User: The target is a carrier domain-containing protein from Mycobacteriaceae.

Target sequence: MTDIREEVLALVAAMAPDTAGEPELSSALVGDLGYTSLRLLELSIAVERAFELPQLDQEMLAGVATVGDLVNLVQAQKEPI

Starting antibody Fv: VH: EVQLVESGGGLVQPGGSLRLSCAASGFTISNYEMNWVRQAPGKGLEWVSWIKVDDSNKYYADSVKGRFTISRDNAKNSLSLQMNSLRDEDTAVYYCARLLFFGVTEDSNVWGQGTTVTVSS VL: DIQMTQSPSSVSASVGDRVTITCRASQGISFLLAWYQQKPGKAPKFLIYAADRLVSGVPSRFSGSGSGTDFTLTISSLQPEDFATYYCLQYSFDGATFGGGTKVEIK

The two are predicted to dock like this:
């Protein structure tokens, strides 16, 4: 069973623009890991594909600042109706 | 109430220099990647330069590389474009822009009104 | 720099017509393409990101498609307010390139 937190951390680490050290849930995507808005767009689409999600809500994505925020968003998309 | 206001445009001879400024209000400019885009009279849009949140990372279109320098002044919440060795083809309206491609809403792209640079002998 | 070839340069159409605009990249750019609308004397308006994703608040008559090198903006039923010039923008880590623009004129 694959943990959503572990998969998101792995994607964030793989797509980080420069080596910024090991990402943690508390890591800020922009301020700590150096993500640009282009890199964040690429990451969000990689997340959609990895978790087989519909297109993520852009207003909710605008609120994503940390890796943990991204994990929470993915978890929310996996909840049954 | 997010706004960008450009200034510093004017008439200059070929080979001259100008420094454009862009004042930001309603957000902290150092938290965002920022861009300059220009539009020559009757022509299309041309991306000019981009500065990342980490100021050490700056990018330029080939047409301006080596002549233009993008920078920001966090104390004044402003973006600048130093333009040297100006040429006739640099004549344009220059826009500063905050262009966001993540978390995209209607307010994700903010453009100024533009400032006009005319390079004429 | 990546070259973006946009066509047609202009189109004259009637209200209600379907309008199709294309952009071709000189090399593969995956889905990293945006579309903008610009009216005279105004800054560009953001329409579409990631090739086919509509910006919130943009009318559903606008759609984008394509990946790799060939991209299309479609206006399914042209309205009077759609009279404008349209630009594609490719974006990457080391720069960005606009297409040459397409002027849409209402007949």
């Amino acid at each position: 069973m694959t943990d959503i937190r572990e998969e998101v951390l792995a994607l964030v680490a793989a797509m980080a623009p420069d080596t910024a050290g090991e990402p943690e849930l508390s890591s800020a995507l922009v301020g700590d890991l150096g993500y640009t808005s282009l890199r964040l767009l690429e990451l969000s689409i990689a997340v959609e594909r990895a978790f087989e999600l519909p297109q993520l809500d852009q207003e909710m994505l605008a609120g994503v600042a940390t890796v943990g925020d991204l994990v929470n968003l993915v978890q929310a998309q996996k909840e049954p109706i | 109430e997010v706004q960008l206001v450009e200034s510093g445009g004017g008439l200059v001879q070929p080979g001259g220099s100008l420094r454009l400024s862009c004042a930001a209000s309603g957000f902290t400019i150092s938290n965002y990647e920022m861009n300059w885009v220009r539009q020559a009279p009757g022509k299309g849009l041309e991306w000019v330069s981009w500065i990342k949140v980490d100021d050490s990372n700056k990018y330029y279109a080939d047409s301006v590389k080596g002549r233009f320098t993008i920078s920001r002044d966090n104390a004044k919440n402003s973006l600048s474009l130093q333009m040297n060795s100006l040429r006739d083809e640099d004549t344009a309206v220059y826009y500063c822009a905050r262009l966001l491609f993540f978390g995209v809403t209607e307010d994700s792209n903010v453009w100024g009104q533009g400032t006009t640079v005319t390079v004429s002998s | 720099d990546i070259q973006m070839t946009q066509s047609p340069s202009s189109v004259s159409a009637s209200v209600g017509d379907r309008v199709t605009i294309t952009c071709r990249a000189s090399q593969g750019i995956s889905f990293l393409l945006a579309w903008y609308q610009q009216k005279p004397g105004k800054a560009p308006k953001f329409l579409i990101y990631a090739a086919d994703r509509l910006v919130s608040g943009v009318p559903s008559r606008f759609s984008g498609s394509g990946s790799g090198t060939d991209f299309t903006l479609t206006i399914s039923s042209l309205q009077p307010e759609d009279f404008a010039t349209y630009y594609c923008l490719q974006y990457s880590f080391d720069g960005a390139t606009f297409g040459g623009g397409t002027k849409v004129e209402i007949k």

All structures and binding effects here, however plausible, are predictions rather than measurements.

With each chain numbered sequentially, VL L32 in CDR-L1 rests against target L38. What does VL L32S do?

Advisor: Predicted binding is weaker, so the start remains the working design. The mutant has no reliable pose, but small, polar serine probably covers the target's leucine poorly.

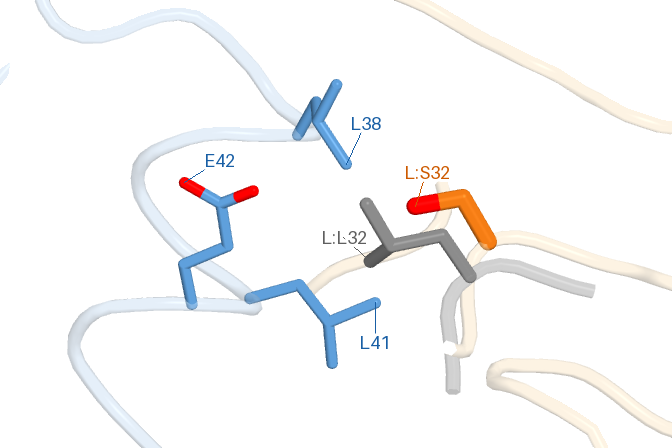
VL L32S beside target L38, L41 and E42, with the old side chain gray, the new one orange and target residues blue. Throughout, dashed lines are the polar contacts of just the one model drawn; the discussion ignores those that don't recur across predictions.

User: VH V104 in CDR-H3 hydrogen-bonds to target Q58 through its backbone. What about VH V104L?

Advisor: It is expected to hurt. Leucine could make the same backbone bond, and without a dependable structure the loss goes unexplained.

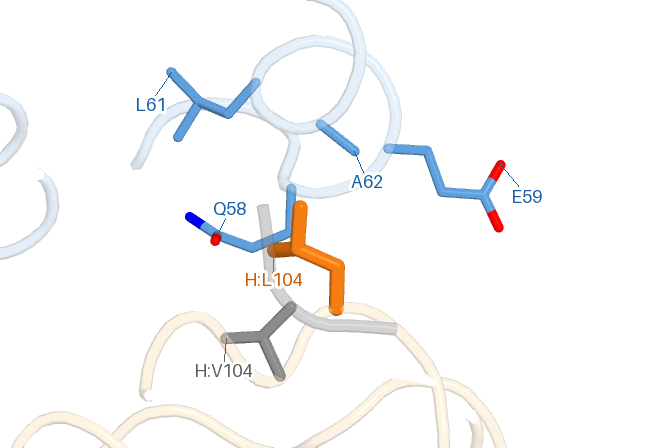
VH V104L laid onto the earlier pose, with target Q58, E59, L61 and A62.

User: In the same loop, the backbone of VH F101 bonds to target S37. How does VH F101K fare?

Advisor: This is a predicted loss. The mutant's placement is uncertain, though a charged lysine may be a poor neighbor for nonpolar target L41.

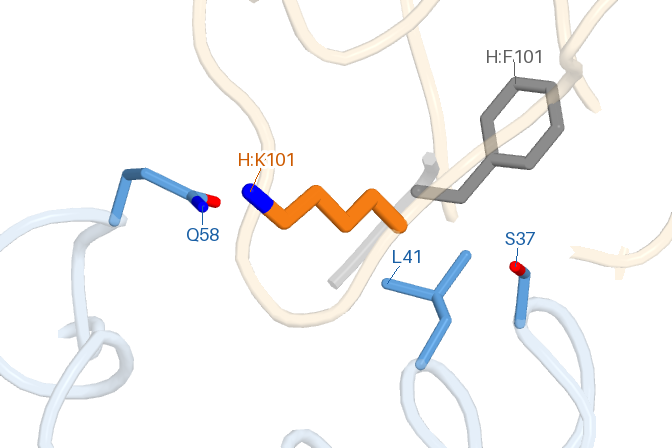
VH F101K with target S37, L41 and Q58.

User: VH F101W/G103P changes that phenylalanine along with a glycine whose backbone bonds to target Q58. What happens?

Advisor: Predicted binding is far stronger, and this mutant becomes the working design. VH W101 keeps its backbone bond and lies against target S37, L38 and L41. VH P103 trades the glycine's bond for contact with target L61 and A62. Elsewhere, VH E33 gains a hydrogen bond to target S37, while contacts with target V30 and E59 disappear.

The larger ring probably buries more nonpolar surface, and proline may stiffen the loop, but neither mutation can be credited alone.

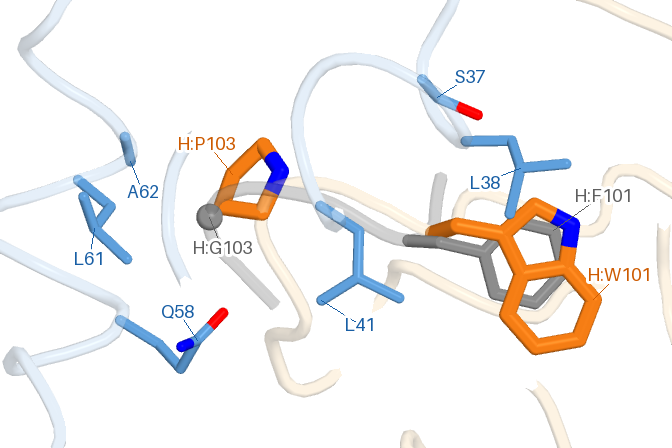
VH F101W/G103P with target S37, L38, L41, Q58, L61 and A62.

User: Between them, VH F102 nestles among target S37, L40, L41, S44 and L61. What does VH F102Y do?

Advisor: Predicted binding weakens. Tyrosine keeps those contacts and adds a hydrogen bond to the backbone of target L61. That bond may not repay the cost of stripping water from the hydroxyl in a leucine-lined site.

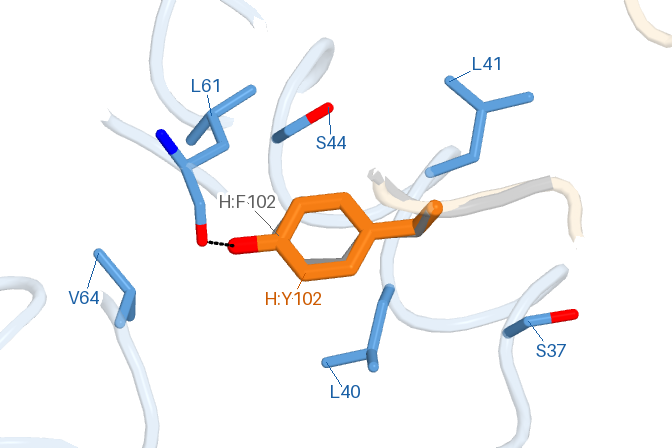
VH F102Y among target S37, L40, L41, S44, L61 and V64.

User: And VH W101R, replacing the ring that covers target S37, L38 and L41?

Advisor: The predicted loss is large, and no trustworthy pose emerges. As with lysine, a flexible, charged side chain seems unsuited to these leucines.

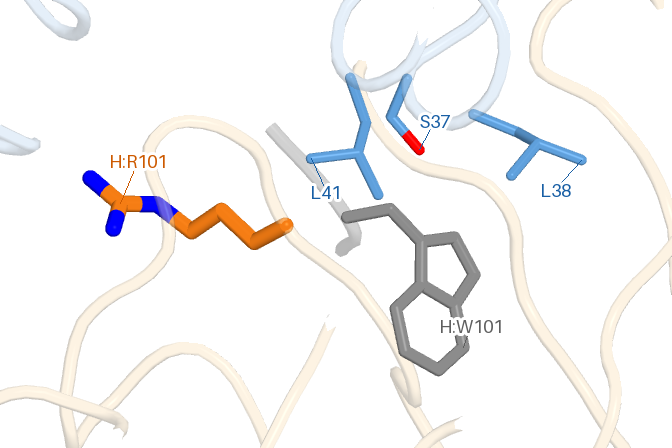
VH W101R laid onto the earlier pose, with target S37, L38 and L41.

User: VH E33 in CDR-H1 touches target T36 and hydrogen-bonds to both the backbone and side chain of target S37. What follows from VH E33G?

Advisor: It is expected to hurt badly. The structure is uncertain, but glycine has no side chain to accept those bonds, which is the likely cause.

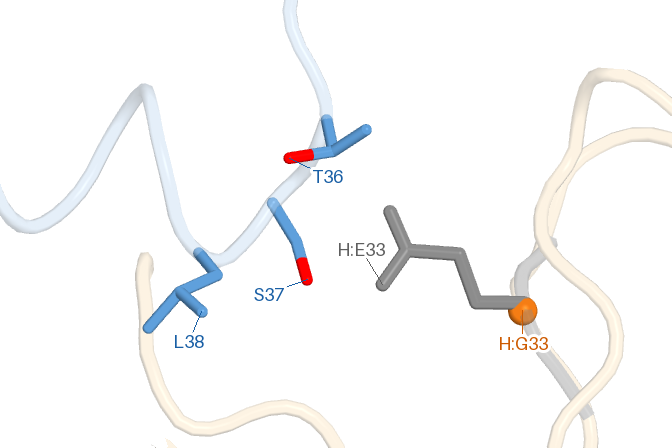
VH E33G laid onto the earlier pose, with target T36, S37 and L38.

User: How about VH E33H/P103M, replacing that glutamate and the proline against target L61 and A62?

Advisor: Predicted binding is much weaker, with no settled pose. Histidine may fail to reproduce the glutamate's bonds, and methionine may loosen the loop, but their effects cannot be separated.

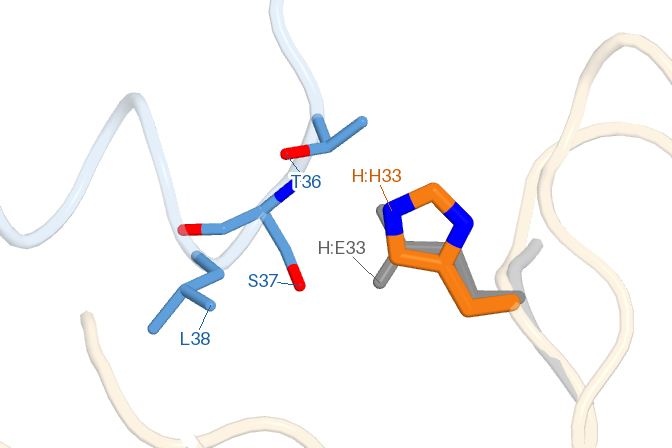
VH E33H laid onto the earlier pose, with target T36, S37 and L38.

User: Framework residue VL Y49 leans on target L41 and hydrogen-bonds to target Q55 and Q58. What does VL Y49H do?

Advisor: It brings a large predicted loss. The new contacts are unclear, but histidine is plausibly too short to reach both glutamines.

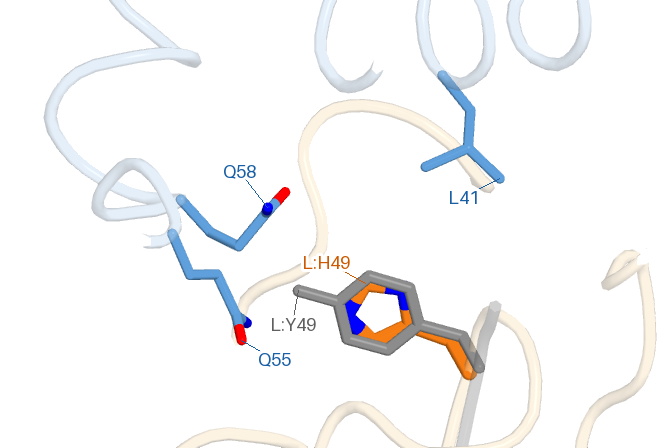
VL Y49H with target L41, Q55 and Q58.

User: And VL Y49T, facing the same leucine and glutamines?

Advisor: Again, predicted binding is far weaker and the pose unreliable. Threonine carries its hydroxyl close to the backbone, so tyrosine's advantage may be a ring that both packs and holds a hydroxyl farther out.

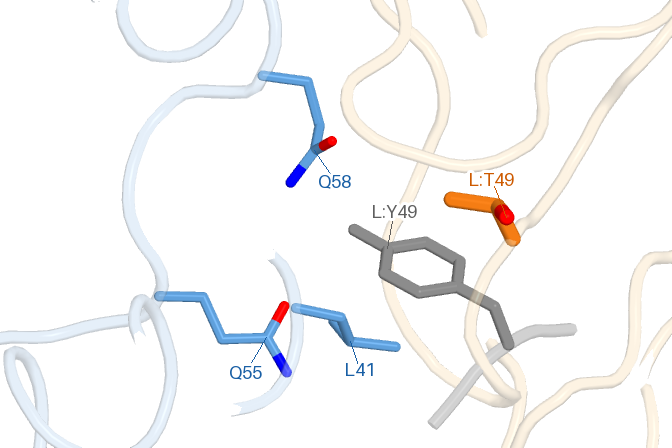
VL Y49T with target L41, Q55 and Q58.

User: VL F93 in CDR-L3 only grazes target L38 in the working design. What about VL F93E?

Advisor: This is expected to help, and it joins the working design. VL E93 touches and hydrogen-bonds to target T36 and forms a salt bridge with target R39. The gain probably comes from exchanging an underused ring for a charge that complements the arginine.

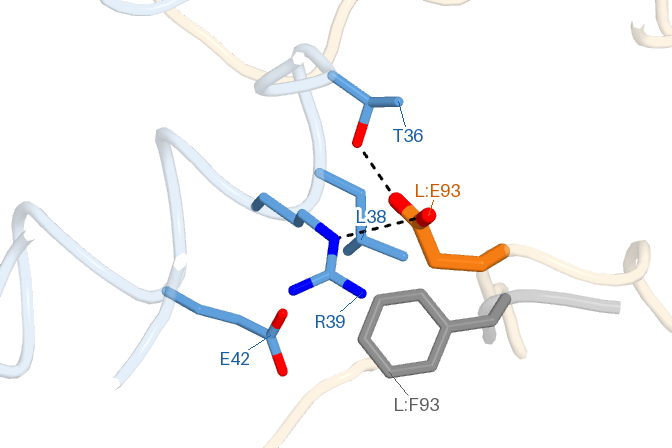
VL F93E with target T36, L38, R39 and E42.

User: VH F102L replaces the ring amid target S37, L40, L41, S44 and L61. How does it compare?

Advisor: Predicted binding is much weaker. Leucine still meets the target's leucines but misses its serines, and VH P103 loses contact with target A62. Taken with the tyrosine mutant, this suggests a site best filled by a plain aromatic ring.

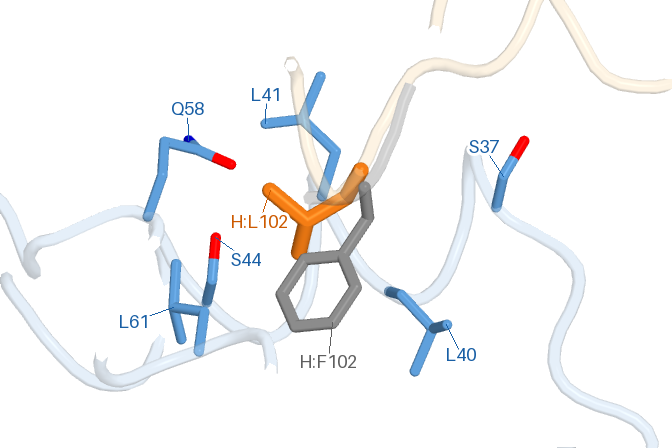
VH F102L among target S37, L40, L41, S44, Q58 and L61.

User: VH W101 now contacts target S37 and L38 and retains its backbone bond. What does VH W101M do?

Advisor: The result is a predicted loss. Methionine only brushes target S37 and L41, and the bond is gone. Being nonpolar seems insufficient here without the ring's broad face.

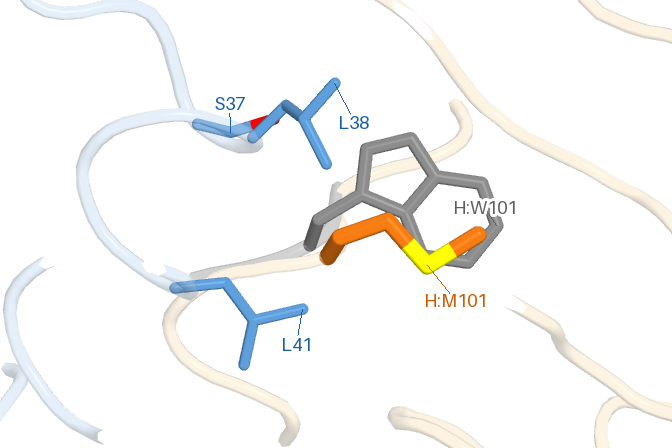
VH W101M with target S37, L38 and L41.

User: VH P103 currently touches target A62, and VL L32 touches target L38 and E42. What about VH P103T/VL L32I?

Advisor: Together they are expected to hurt. Threonine contacts target L61 and A62 and makes a backbone bond to target Q58, while isoleucine adds target L41. However, VH F102 loses target L41 and S44, and VL Y91 also loses target L41. The local gains may come at the neighbors' expense, though either mutation could be responsible.

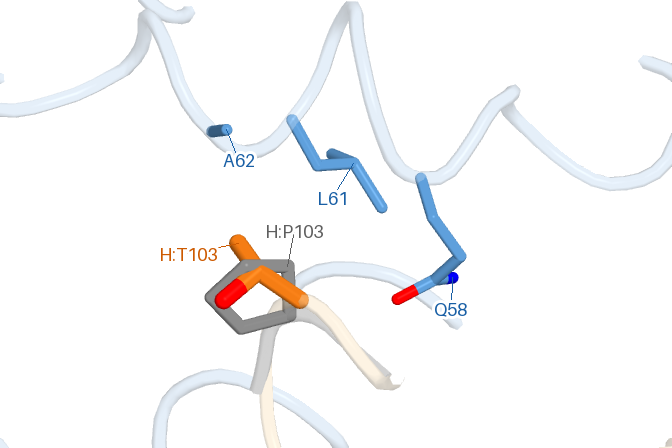
VH P103T with target Q58, L61 and A62.

User: What happens with VH V104D, where valine's backbone bonds to target Q58?

Advisor: A large loss is predicted. Aspartate loses the bond and scarcely reaches target Q58, while VH F102 slips off target S44 and VH P103 moves from target A62 to Q58. The charge may shift how the loop sits.

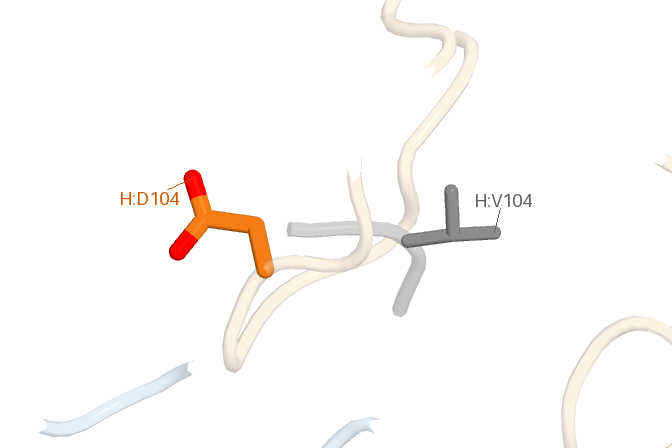
VH V104D, with the old binder laid onto the new pose and no target residue close enough to draw.

User: VH T105, next along CDR-H3, has no lasting contact with the target. And VH T105H?

Advisor: Predicted binding is essentially unchanged, so the working design keeps threonine. Histidine finds no steady partner either, which probably explains the tolerance.

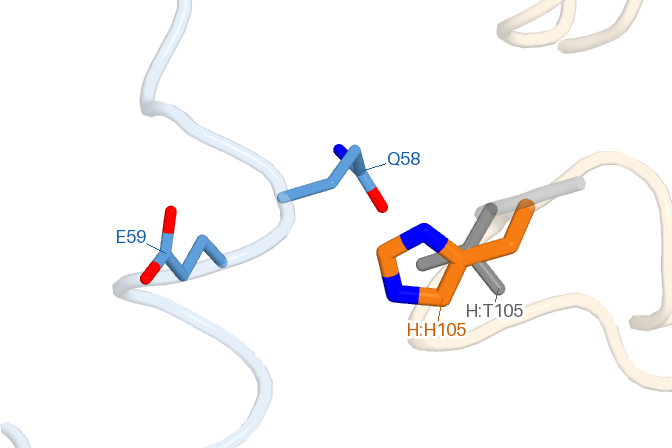
VH T105H with target Q58 and E59.

User: VL Y91 in CDR-L3 sits against target L38 and L41. How does VL Y91V fare?

Advisor: Predicted binding is stronger, and the mutation is carried forward. Valine touches only target L38, and VL E93 no longer packs against target T36. The contacts do not explain the gain, though a smaller side chain might ease crowding.

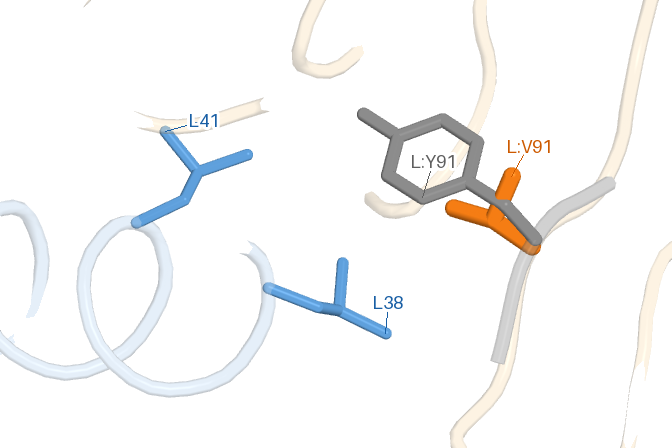
VL Y91V with target L38 and L41.

User: With that valine against target L38, what does VL V91W do?

Advisor: It is expected to hurt, so valine stays. Tryptophan also reaches only target L38, suggesting that its bulk, like tyrosine's, is harder to accommodate.

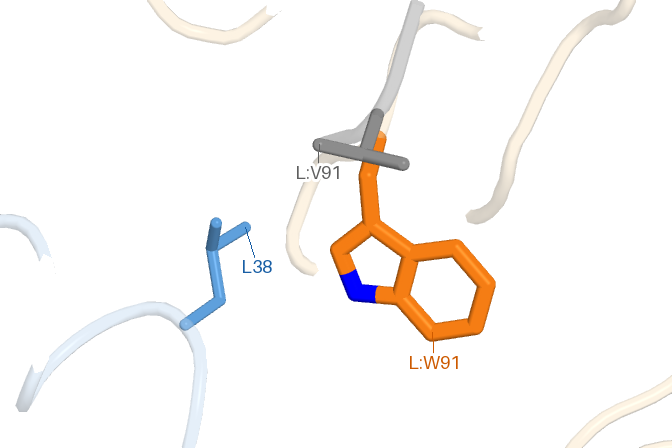
VL V91W with target L38.

User: Which design ranks highest, and what does this target want from a binder?

Advisor: The best carries VH F101W/G103P and VL Y91V/F93E. Its predicted binding is far stronger than the start's, and its interface is modelled with confidence.

Final sequence: VH: EVQLVESGGGLVQPGGSLRLSCAASGFTISNYEMNWVRQAPGKGLEWVSWIKVDDSNKYYADSVKGRFTISRDNAKNSLSLQMNSLRDEDTAVYYCARLLWFPVTEDSNVWGQGTTVTVSS VL: DIQMTQSPSSVSASVGDRVTITCRASQGISFLLAWYQQKPGKAPKFLIYAADRLVSGVPSRFSGSGSGTDFTLTISSLQPEDFATYYCLQVSEDGATFGGGTKVEIK

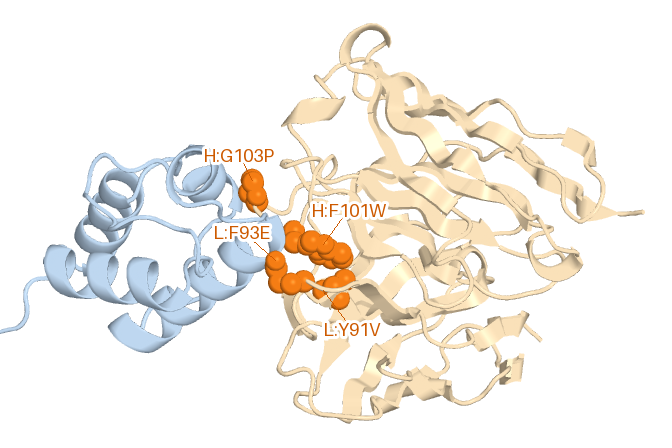
The whole final complex, with the target pale blue, the binder pale orange and side chains that differ from the start as orange spheres.

The predictions favor a nonpolar CDR-H3 against the target's helical leucines: VH W101 over target L38 and L41, VH F102 among target L40, L41, S44 and L61, and VH P103 by target L61 and A62, although proline's own contribution is never isolated. VH V104 supplies a backbone bond to target Q58. Nearby, they favor compact valine at VL 91 and leucine over serine at VL 32.

Around this core they favor matched polar partners: VH E33 for target S37, VL Y49 for target Q55 and Q58, and VL E93 for target T36 and R39. VL F31 against target I45 and the salt bridge from VL R53 to target E48 also persist, but are untested.

The predictions argue against charge at VH 101 or 104, methionine at VH 101, leucine at VH 104, a hydroxyl or a lost ring at VH 102, large aromatics at VL 91, and giving up the hydrogen-bonding reach of VH E33 or VL Y49.